Q: The target is a DUF465 domain-containing protein from Alphaproteobacteria: MKDDSKPMSNSYEMKHEDVLRVELEVMRREHRDLDEAITALEAEGRADVLTIRRLKKQKLLLKDKIARIEDVLLPDIIA

The starting binder is an antibody Fv, numbered sequentially along each chain: VH: QVQLVQSGAEVKKPGSSVKVSCKASGGTSITLAVHWVRQAPGQGLEWMGEIILLVQKADYNQRFKGRVTITADESTSTAYMELSSLRSEDTAVYYCARTGDSISRLAPDIWGQGTLVTVSS VL: DIVMTQTPLSLSVTPGQPASISCRSSQSLVNSNGKNKVHWYLQKPGQSPQLLIYEASNRFSGVPDRFSGSGSGTDFTLKISRVEAEDVGVYYCMQTIYSPLTFGQGTKLEIK

Computed backbone of the complex, before any changes:
Amino acid sequence: MKDDSKPMSNSYEMKHEDVLRVELEVMRREHRDLDEAITALEAEGRADVLTIRRLKKQKLLLKDKIARIEDVLLPDIIA
Amino acid sequence: QVQLVQSGAEVKKPGSSVKVSCKASGGTSITLAVHWVRQAPGQGLEWMGEIILLVQKADYNQRFKGRVTITADESTSTAYMELSSLRSEDTAVYYCARTGDSISRLAPDIWGQGTLVTVSS
Amino acid sequence: DIVMTQTPLSLSVTPGQPASISCRSSQSLVNSNGKNKVHWYLQKPGQSPQLLIYEASNRFSGVPDRFSGSGSGTDFTLKISRVEAEDVGVYYCMQTIYSPLTFGQGTKLEIK
């Protein structure tokens, strides 16, 4: 009936952008969940030191990936 | 400088599959996507598809839908293209090519050396 | 699918003379930011394609300034101001505005 969209939305660039944004939100949720899990384990003292180190490394790797995706998604600016 | 090195030439029978590898090495440039492009003998270039490495999502030319699978292993910096149900028309040189880390410049800039796949009985 | 039509399909040039190759698309190649998503490649005999010009007019790193690109919308041109022997090969235009990505059929450049 109505089409408010003016696609270029099916452009090659937009498909990449859409995929990256969806996955970015998934990764942000995962990072938050992992951070909360580590905090809980440290507070309760139930996990050994090597387990906590492994989880913290996973959290850092996830943060790095989030930053790489955010960097790719920076809008084109003047140039 | 980043280099893309592909696996060696292959001879295949009709109905079989081939899997070509493309390993990235050297340089400091980040790869956003790896493309696969083929060239039949004496013919032009035909885009088969790509994979966006950070999210492991592939997009395919519908001409090859159902026969091509593109994957990547980030730990080894290697992308793969598998083409199934091979026919004689699939005889071609298969190239990988990469796009750098800018969405606004999605032009493949570095290409592998090519892999000849010959399909004959 | 976007059809990319190159003319001429074959070109024979005396060394030192200019060459011009046209690429016409079946649809506009301009993105929402006003960029023309068309790129030019050279495939020298026995080699892989190499990028010459991206986004219609920008020379890729290491490409001599005798190569230039121009055009907008649906009509694009690659020019070589003075052809050298090392310029022989097949030239392709490529669009990256809509999937599937498509190439022109190629223009073979020879030295006469």

Where do they meet?

A: All structures and binding outcomes here are computed, not measured. The site is mostly helical. Both antibody chains gather around target Y12 and E13, while the heavy chain also covers target H16, V19, L20 and E23 and reaches a second stretch, from K65 to V72. Each design modifies the best so far, called the reference.

Q: Is heavy-chain I30D with light-chain T96N, I97M and Y98L predicted to strengthen or weaken binding?

A: Predicted to strengthen it, and this becomes the reference. Light-chain N96 settles against target Y12, M97 keeps a backbone hydrogen bond to Y12 but leaves target M8, and L98 only grazes target N10 and S11, where tyrosine packed. Heavy-chain D30 has no stable contact, though neighboring S29 gains a backbone hydrogen bond to target R68. No single substitution can take the credit.

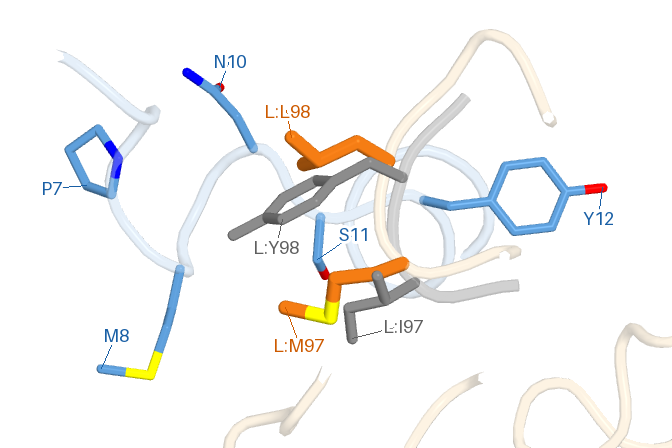
Light-chain Y98L and I97M near target M8, N10, S11 and Y12, with old side chains gray, new ones orange and target residues blue. Only one of the repeated predictions is pictured each time, with dashes for its possible hydrogen bonds; only those that persist from model to model count as bonds in the text.

Q: If the binder carried heavy-chain K57I and S104L, would binding get stronger?

A: No, predicted binding stays about the same, so the reference stands. Isoleucine loses lysine's salt bridge to target E23 but still lies against V19 and E23, suggesting the charge is dispensable. Heavy-chain 104 gives up only a faint contact with target E13.

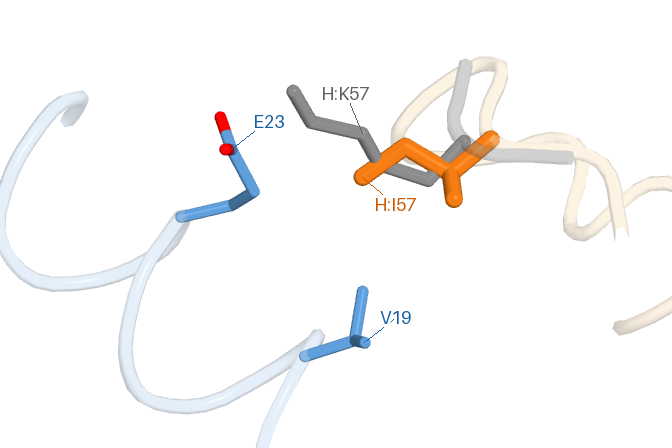
Heavy-chain K57I beside target V19 and E23.

Q: Which direction does binding move with heavy-chain E50R and light-chain L98V?

A: Sharply downward in the prediction, with no reliable pose. Heavy-chain E50 hydrogen-bonds to target Y12 and H16, an arrangement that a longer, positive arginine probably cannot preserve. Light-chain L98 touches the target only lightly, making it the weaker suspect.

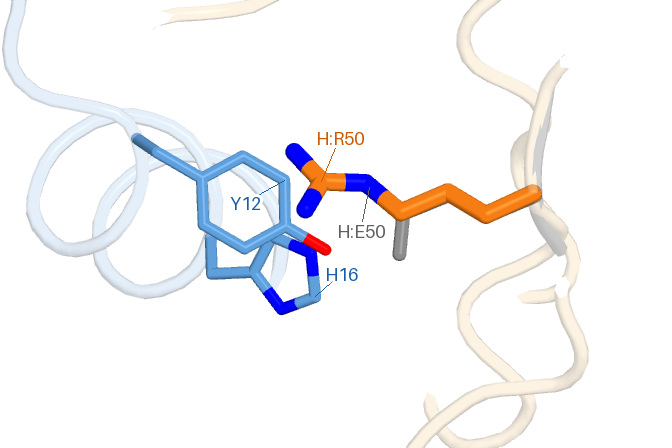
Heavy-chain E50R, overlaid on the reference pose, with target Y12 and H16.

Q: Relative to the reference, would heavy-chain L32V and I52V with light-chain Q27D and M97I be expected to raise or lower binding?

A: Lower it greatly, most likely, and the placement becomes uncertain. Heavy-chain I52 rests on target H16 and V19, and heavy-chain L32 brushes H16, so shorter valines may fall short. Light-chain Q27 has no stable contact to lose, and M97I restores the starting residue.

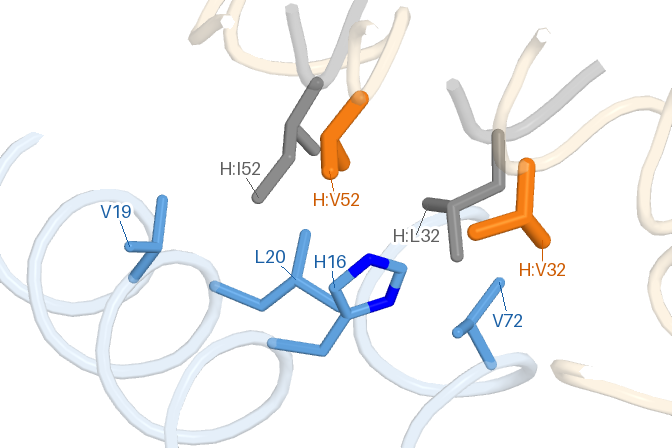
Heavy-chain I52V and L32V with target H16, V19, L20 and V72.

Q: Are heavy-chain D30S and K57V predicted to strengthen or weaken binding?

A: Neither; predicted binding is similar, and the reference stays. Position 30 remains unengaged. Valine keeps target V19 but loses E23 altogether, again suggesting that the salt bridge adds little. Light-chain L98 gains packing against target N10.

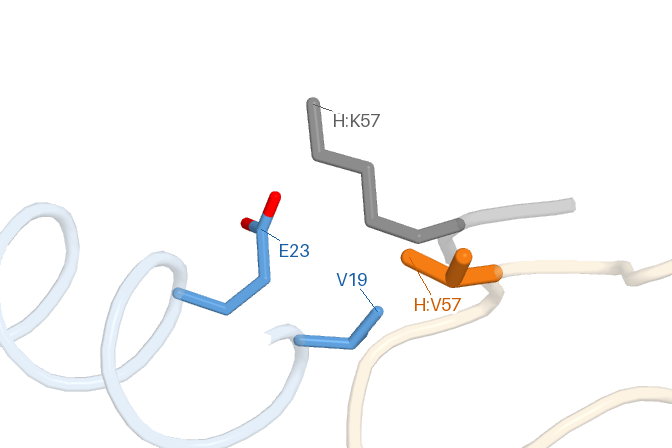
Heavy-chain K57V beside target V19 and E23.

Q: With heavy-chain D59Y and light-chain S99R, would binding get stronger?

A: No, it is predicted to weaken greatly, without a dependable pose. Heavy-chain D59 forms a salt bridge with target K15, and light-chain S99 skims target Y12 and K15. Removing an acid while adding a positive charge near that lysine could turn attraction into repulsion.

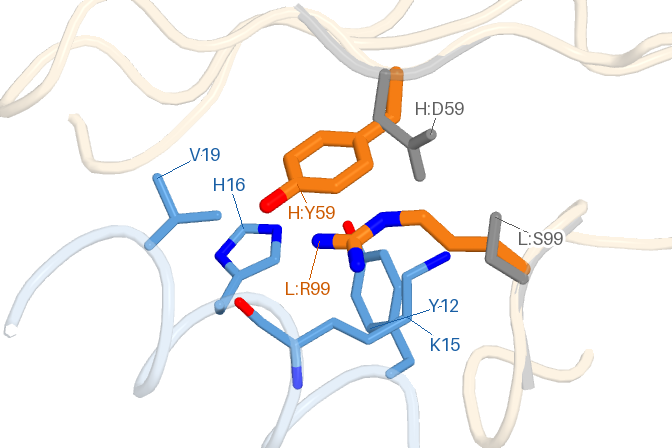
Heavy-chain D59Y and light-chain S99R, overlaid on the reference pose, near target Y12 and K15.

Q: Which way does binding move with heavy-chain T31S, S102G and A107I?

A: Upward in the prediction, and all three carry forward. The contacts do not explain why: none of the new residues steadily touches the target, position 31 loses its slight contact with target R68, and heavy-chain E50 stops packing against target H16.

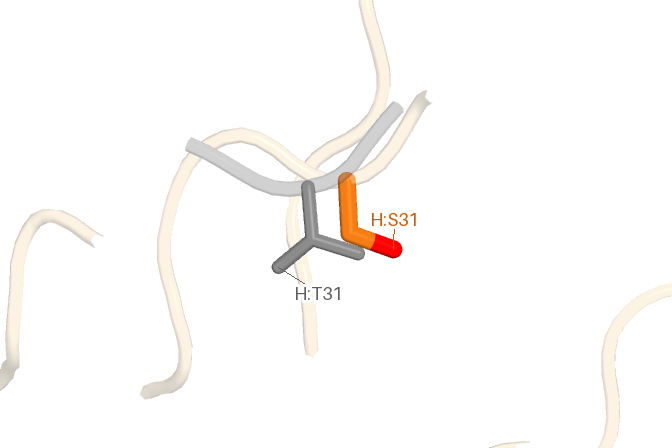
Heavy-chain T31S, with no target residue close enough to draw.

Q: Would heavy-chain L54N, K57Q and R105K with light-chain N96V be expected to raise or lower binding?

A: Lower it greatly, most likely, and no clear pose emerges. In the reference, heavy-chain L54 lies against target R68 and I69, heavy-chain K57 and R105 pair with target E23 and E17 respectively, and light-chain N96 meets target Y12. Polar asparagine may suit leucine's nonpolar contact poorly, though the other substitutions could contribute.

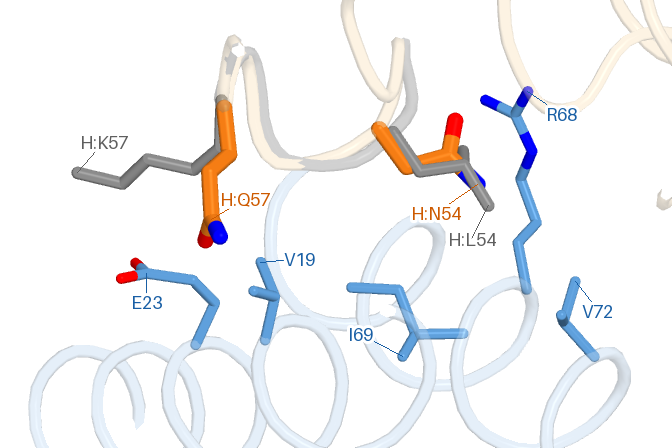
Heavy-chain L54N and K57Q, overlaid on the reference pose, with target V19, E23, R68 and I69.

Q: Are heavy-chain I52Q, R105K and L106Y with light-chain M97Y predicted to strengthen or weaken binding?

A: Neither; predicted binding holds about level, so none is kept. Heavy-chain Q52 trades target V19 for a hydrogen bond to H16, heavy-chain K105 switches the salt bridge from target E17 to D76, and heavy-chain Y106 adds a hydrogen bond to E17. Light-chain Y97 retains the backbone bond to target Y12. Light-chain E55 approaches target E13, and those like charges may offset any gain.

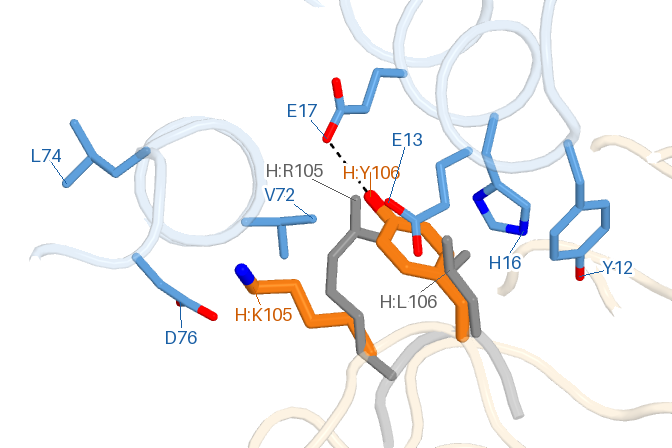
Heavy-chain L106Y and R105K with target Y12, E13, H16, E17 and D76.

Q: If the binder carried heavy-chain L54W and V55K with light-chain L98S, would it bind more strongly?

A: No, modelled binding is far weaker, with no trustworthy pose. Tryptophan may crowd target R68 and I69, where leucine fits. Lysine brings charge to valine's place against target L20, possibly a poor trade despite nearby E23. Light-chain L98 has only glancing contacts to lose.

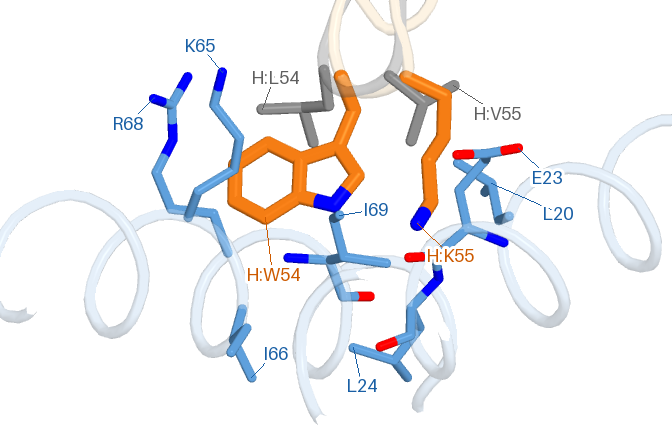
Heavy-chain V55K and L54W, overlaid on the reference pose, with target L20, E23, R68 and I69.

Q: Which direction does binding move with heavy-chain I52L and light-chain L101E?

A: Steeply downward in the prediction. Heavy-chain L52 keeps target H16 and V19 and adds L20, while light-chain E101 keeps its packing against target Y12 and adds a hydrogen bond. Contacts alone do not explain the drop. Perhaps stripping water from glutamate's charge costs more than that bond repays.

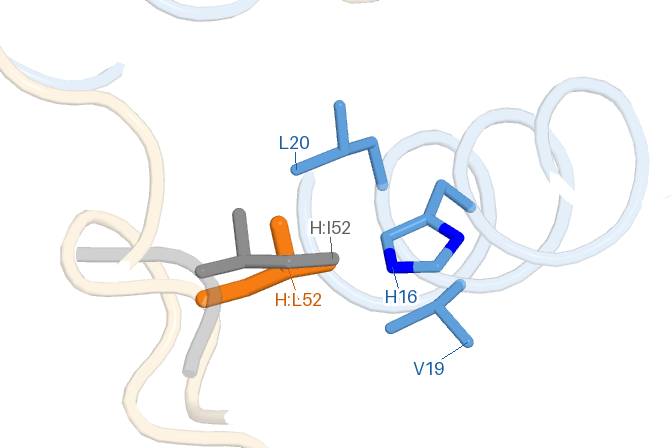
Heavy-chain I52L with target H16, V19 and L20.

Q: Against the reference, would heavy-chain E50D and L54Q with light-chain K37W and M97Y be expected to raise or lower binding?

A: Lower it a great deal, most likely. Heavy-chain D50 preserves the hydrogen bonds to target Y12 and H16, but heavy-chain Q54 loses target I69 while gaining a backbone bond to K65. Target E13 loses its salt bridge with light-chain K37 and its hydrogen bond with light-chain N31. Tryptophan's packing is probably poor compensation for that acid.

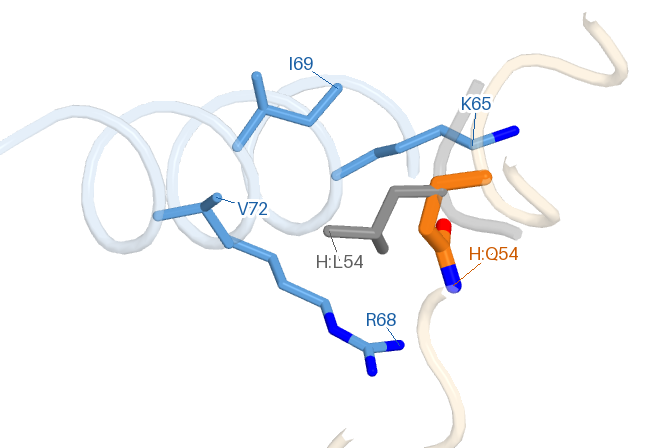
Heavy-chain L54Q with target K65, R68, I69 and V72.

Q: Is heavy-chain L54Q with light-chain L98I and S99N predicted to strengthen or weaken binding?

A: Predicted to weaken it severely, leaving the pose unresolved. Light-chain L98 and S99 only skim the region around target Y12, so suspicion again falls on replacing the leucine beside target I69, although that substitution is not isolated.

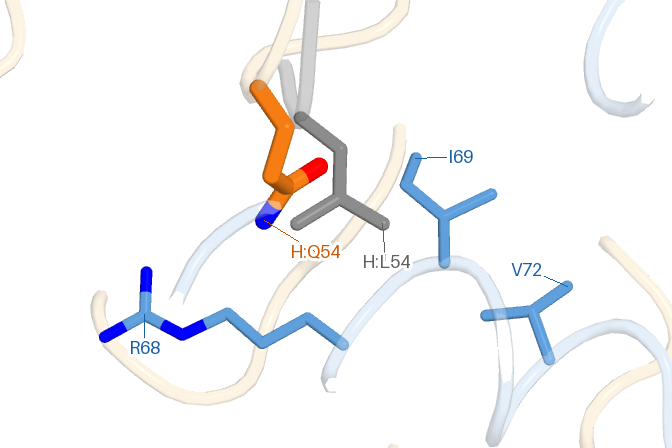
Heavy-chain L54Q with target R68, I69 and V72.

Q: Would heavy-chain G102N and I107K with light-chain N96T and L98R make binding stronger?

A: No, it is expected to weaken instead. Heavy-chain N102 gains target V72, heavy-chain I103 gains target H16, and heavy-chain 107 stays unengaged. Light-chain T96 still meets target Y12, while light-chain R98 merely brushes target S9 through Y12. These contacts leave the decline unexplained.

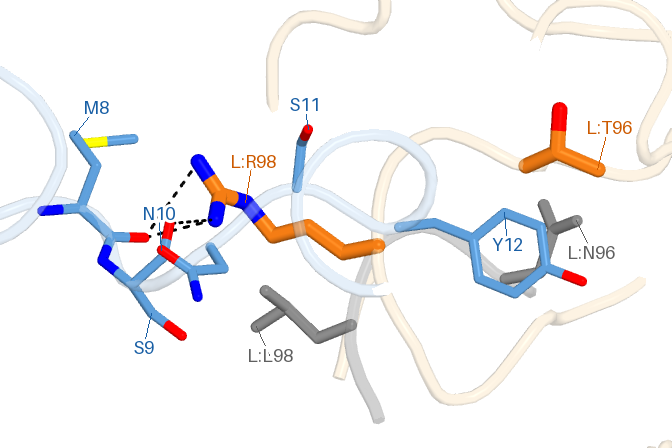
Light-chain L98R and N96T beside target M8 through Y12.

Q: Where does binding go with heavy-chain L106I and light-chain L101Y?

A: Far downward in the prediction, with no convincing pose. Both leucines press against target Y12, and the heavy-chain one also meets target E13 and H16. Isoleucine's branch near the backbone or tyrosine's bulk at light-chain 101 may spoil that fit.

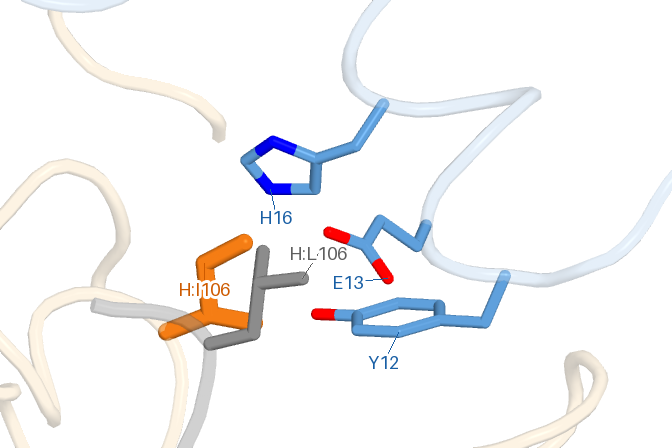
Heavy-chain L106I, overlaid on the reference pose, with target Y12, E13 and H16.

Q: Relative to the reference, would heavy-chain L32Y and light-chain S99G be expected to raise or lower binding?

A: Raise it, most likely, and both are kept. Where leucine touched target V72, tyrosine lies against H16 and L20 and hydrogen-bonds to H16. A ring with a hydroxyl plausibly suits this partly polar patch. Light-chain G99 drops a faint contact with target K15, and heavy-chain V55 gains target I69. Either substitution may contribute.

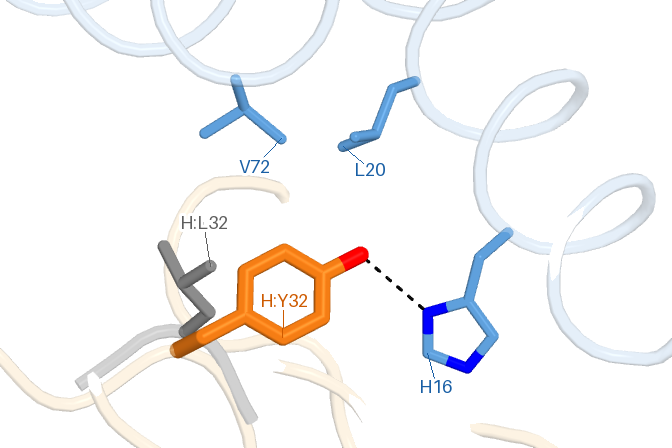
Heavy-chain L32Y with target H16, L20 and V72.

Q: Which design is best overall?

A: The one carrying heavy-chain I30D, T31S, L32Y, S102G and A107I with light-chain T96N, I97M, Y98L and S99G. It has a confidently modelled interface and is predicted to bind far better than the start: VH: QVQLVQSGAEVKKPGSSVKVSCKASGGTSDSYAVHWVRQAPGQGLEWMGEIILLVQKADYNQRFKGRVTITADESTSTAYMELSSLRSEDTAVYYCARTGDGISRLIPDIWGQGTLVTVSS VL: DIVMTQTPLSLSVTPGQPASISCRSSQSLVNSNGKNKVHWYLQKPGQSPQLLIYEASNRFSGVPDRFSGSGSGTDFTLKISRVEAEDVGVYYCMQNMLGPLTFGQGTKLEIK

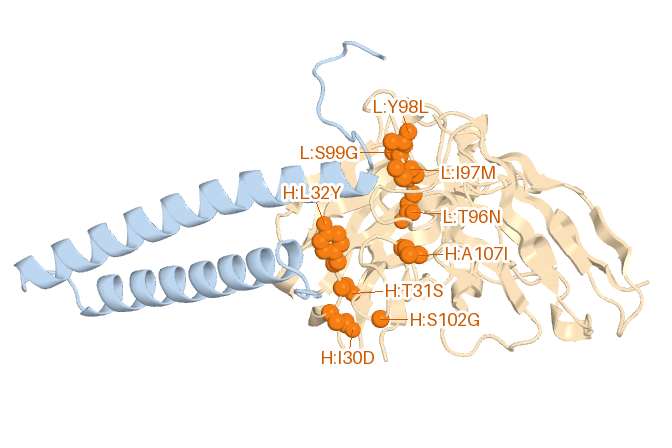
The final complex, target pale blue and binder pale orange, with side chains that differ from the start as orange spheres.

Q: What does this target want from a binder?

A: The predictions favor surrounding target Y12 and H16 with close packing and well-placed hydrogen bonds. Heavy-chain E50 and Y32 and the backbone of light-chain 97 supply the bonds. Aliphatic heavy-chain I52 and L106 and light-chain L101 supply packing, alongside light-chain N96. Also favored are modestly sized hydrophobic residues at heavy-chain 54 and 55, near target I69 and L20, and a positive light-chain 37 facing target E13. Heavy-chain 57 appears not to need its charge, and tyrosine can be accommodated at heavy-chain 106.

Because substitutions come in groups, individual blame is an inference. Still, the predictions disfavor designs with polar or bulky residues at heavy-chain 54, arginine at heavy-chain 50, lysine at heavy-chain 55, charge or bulk at light-chain 101, or a more positive surface facing target K15.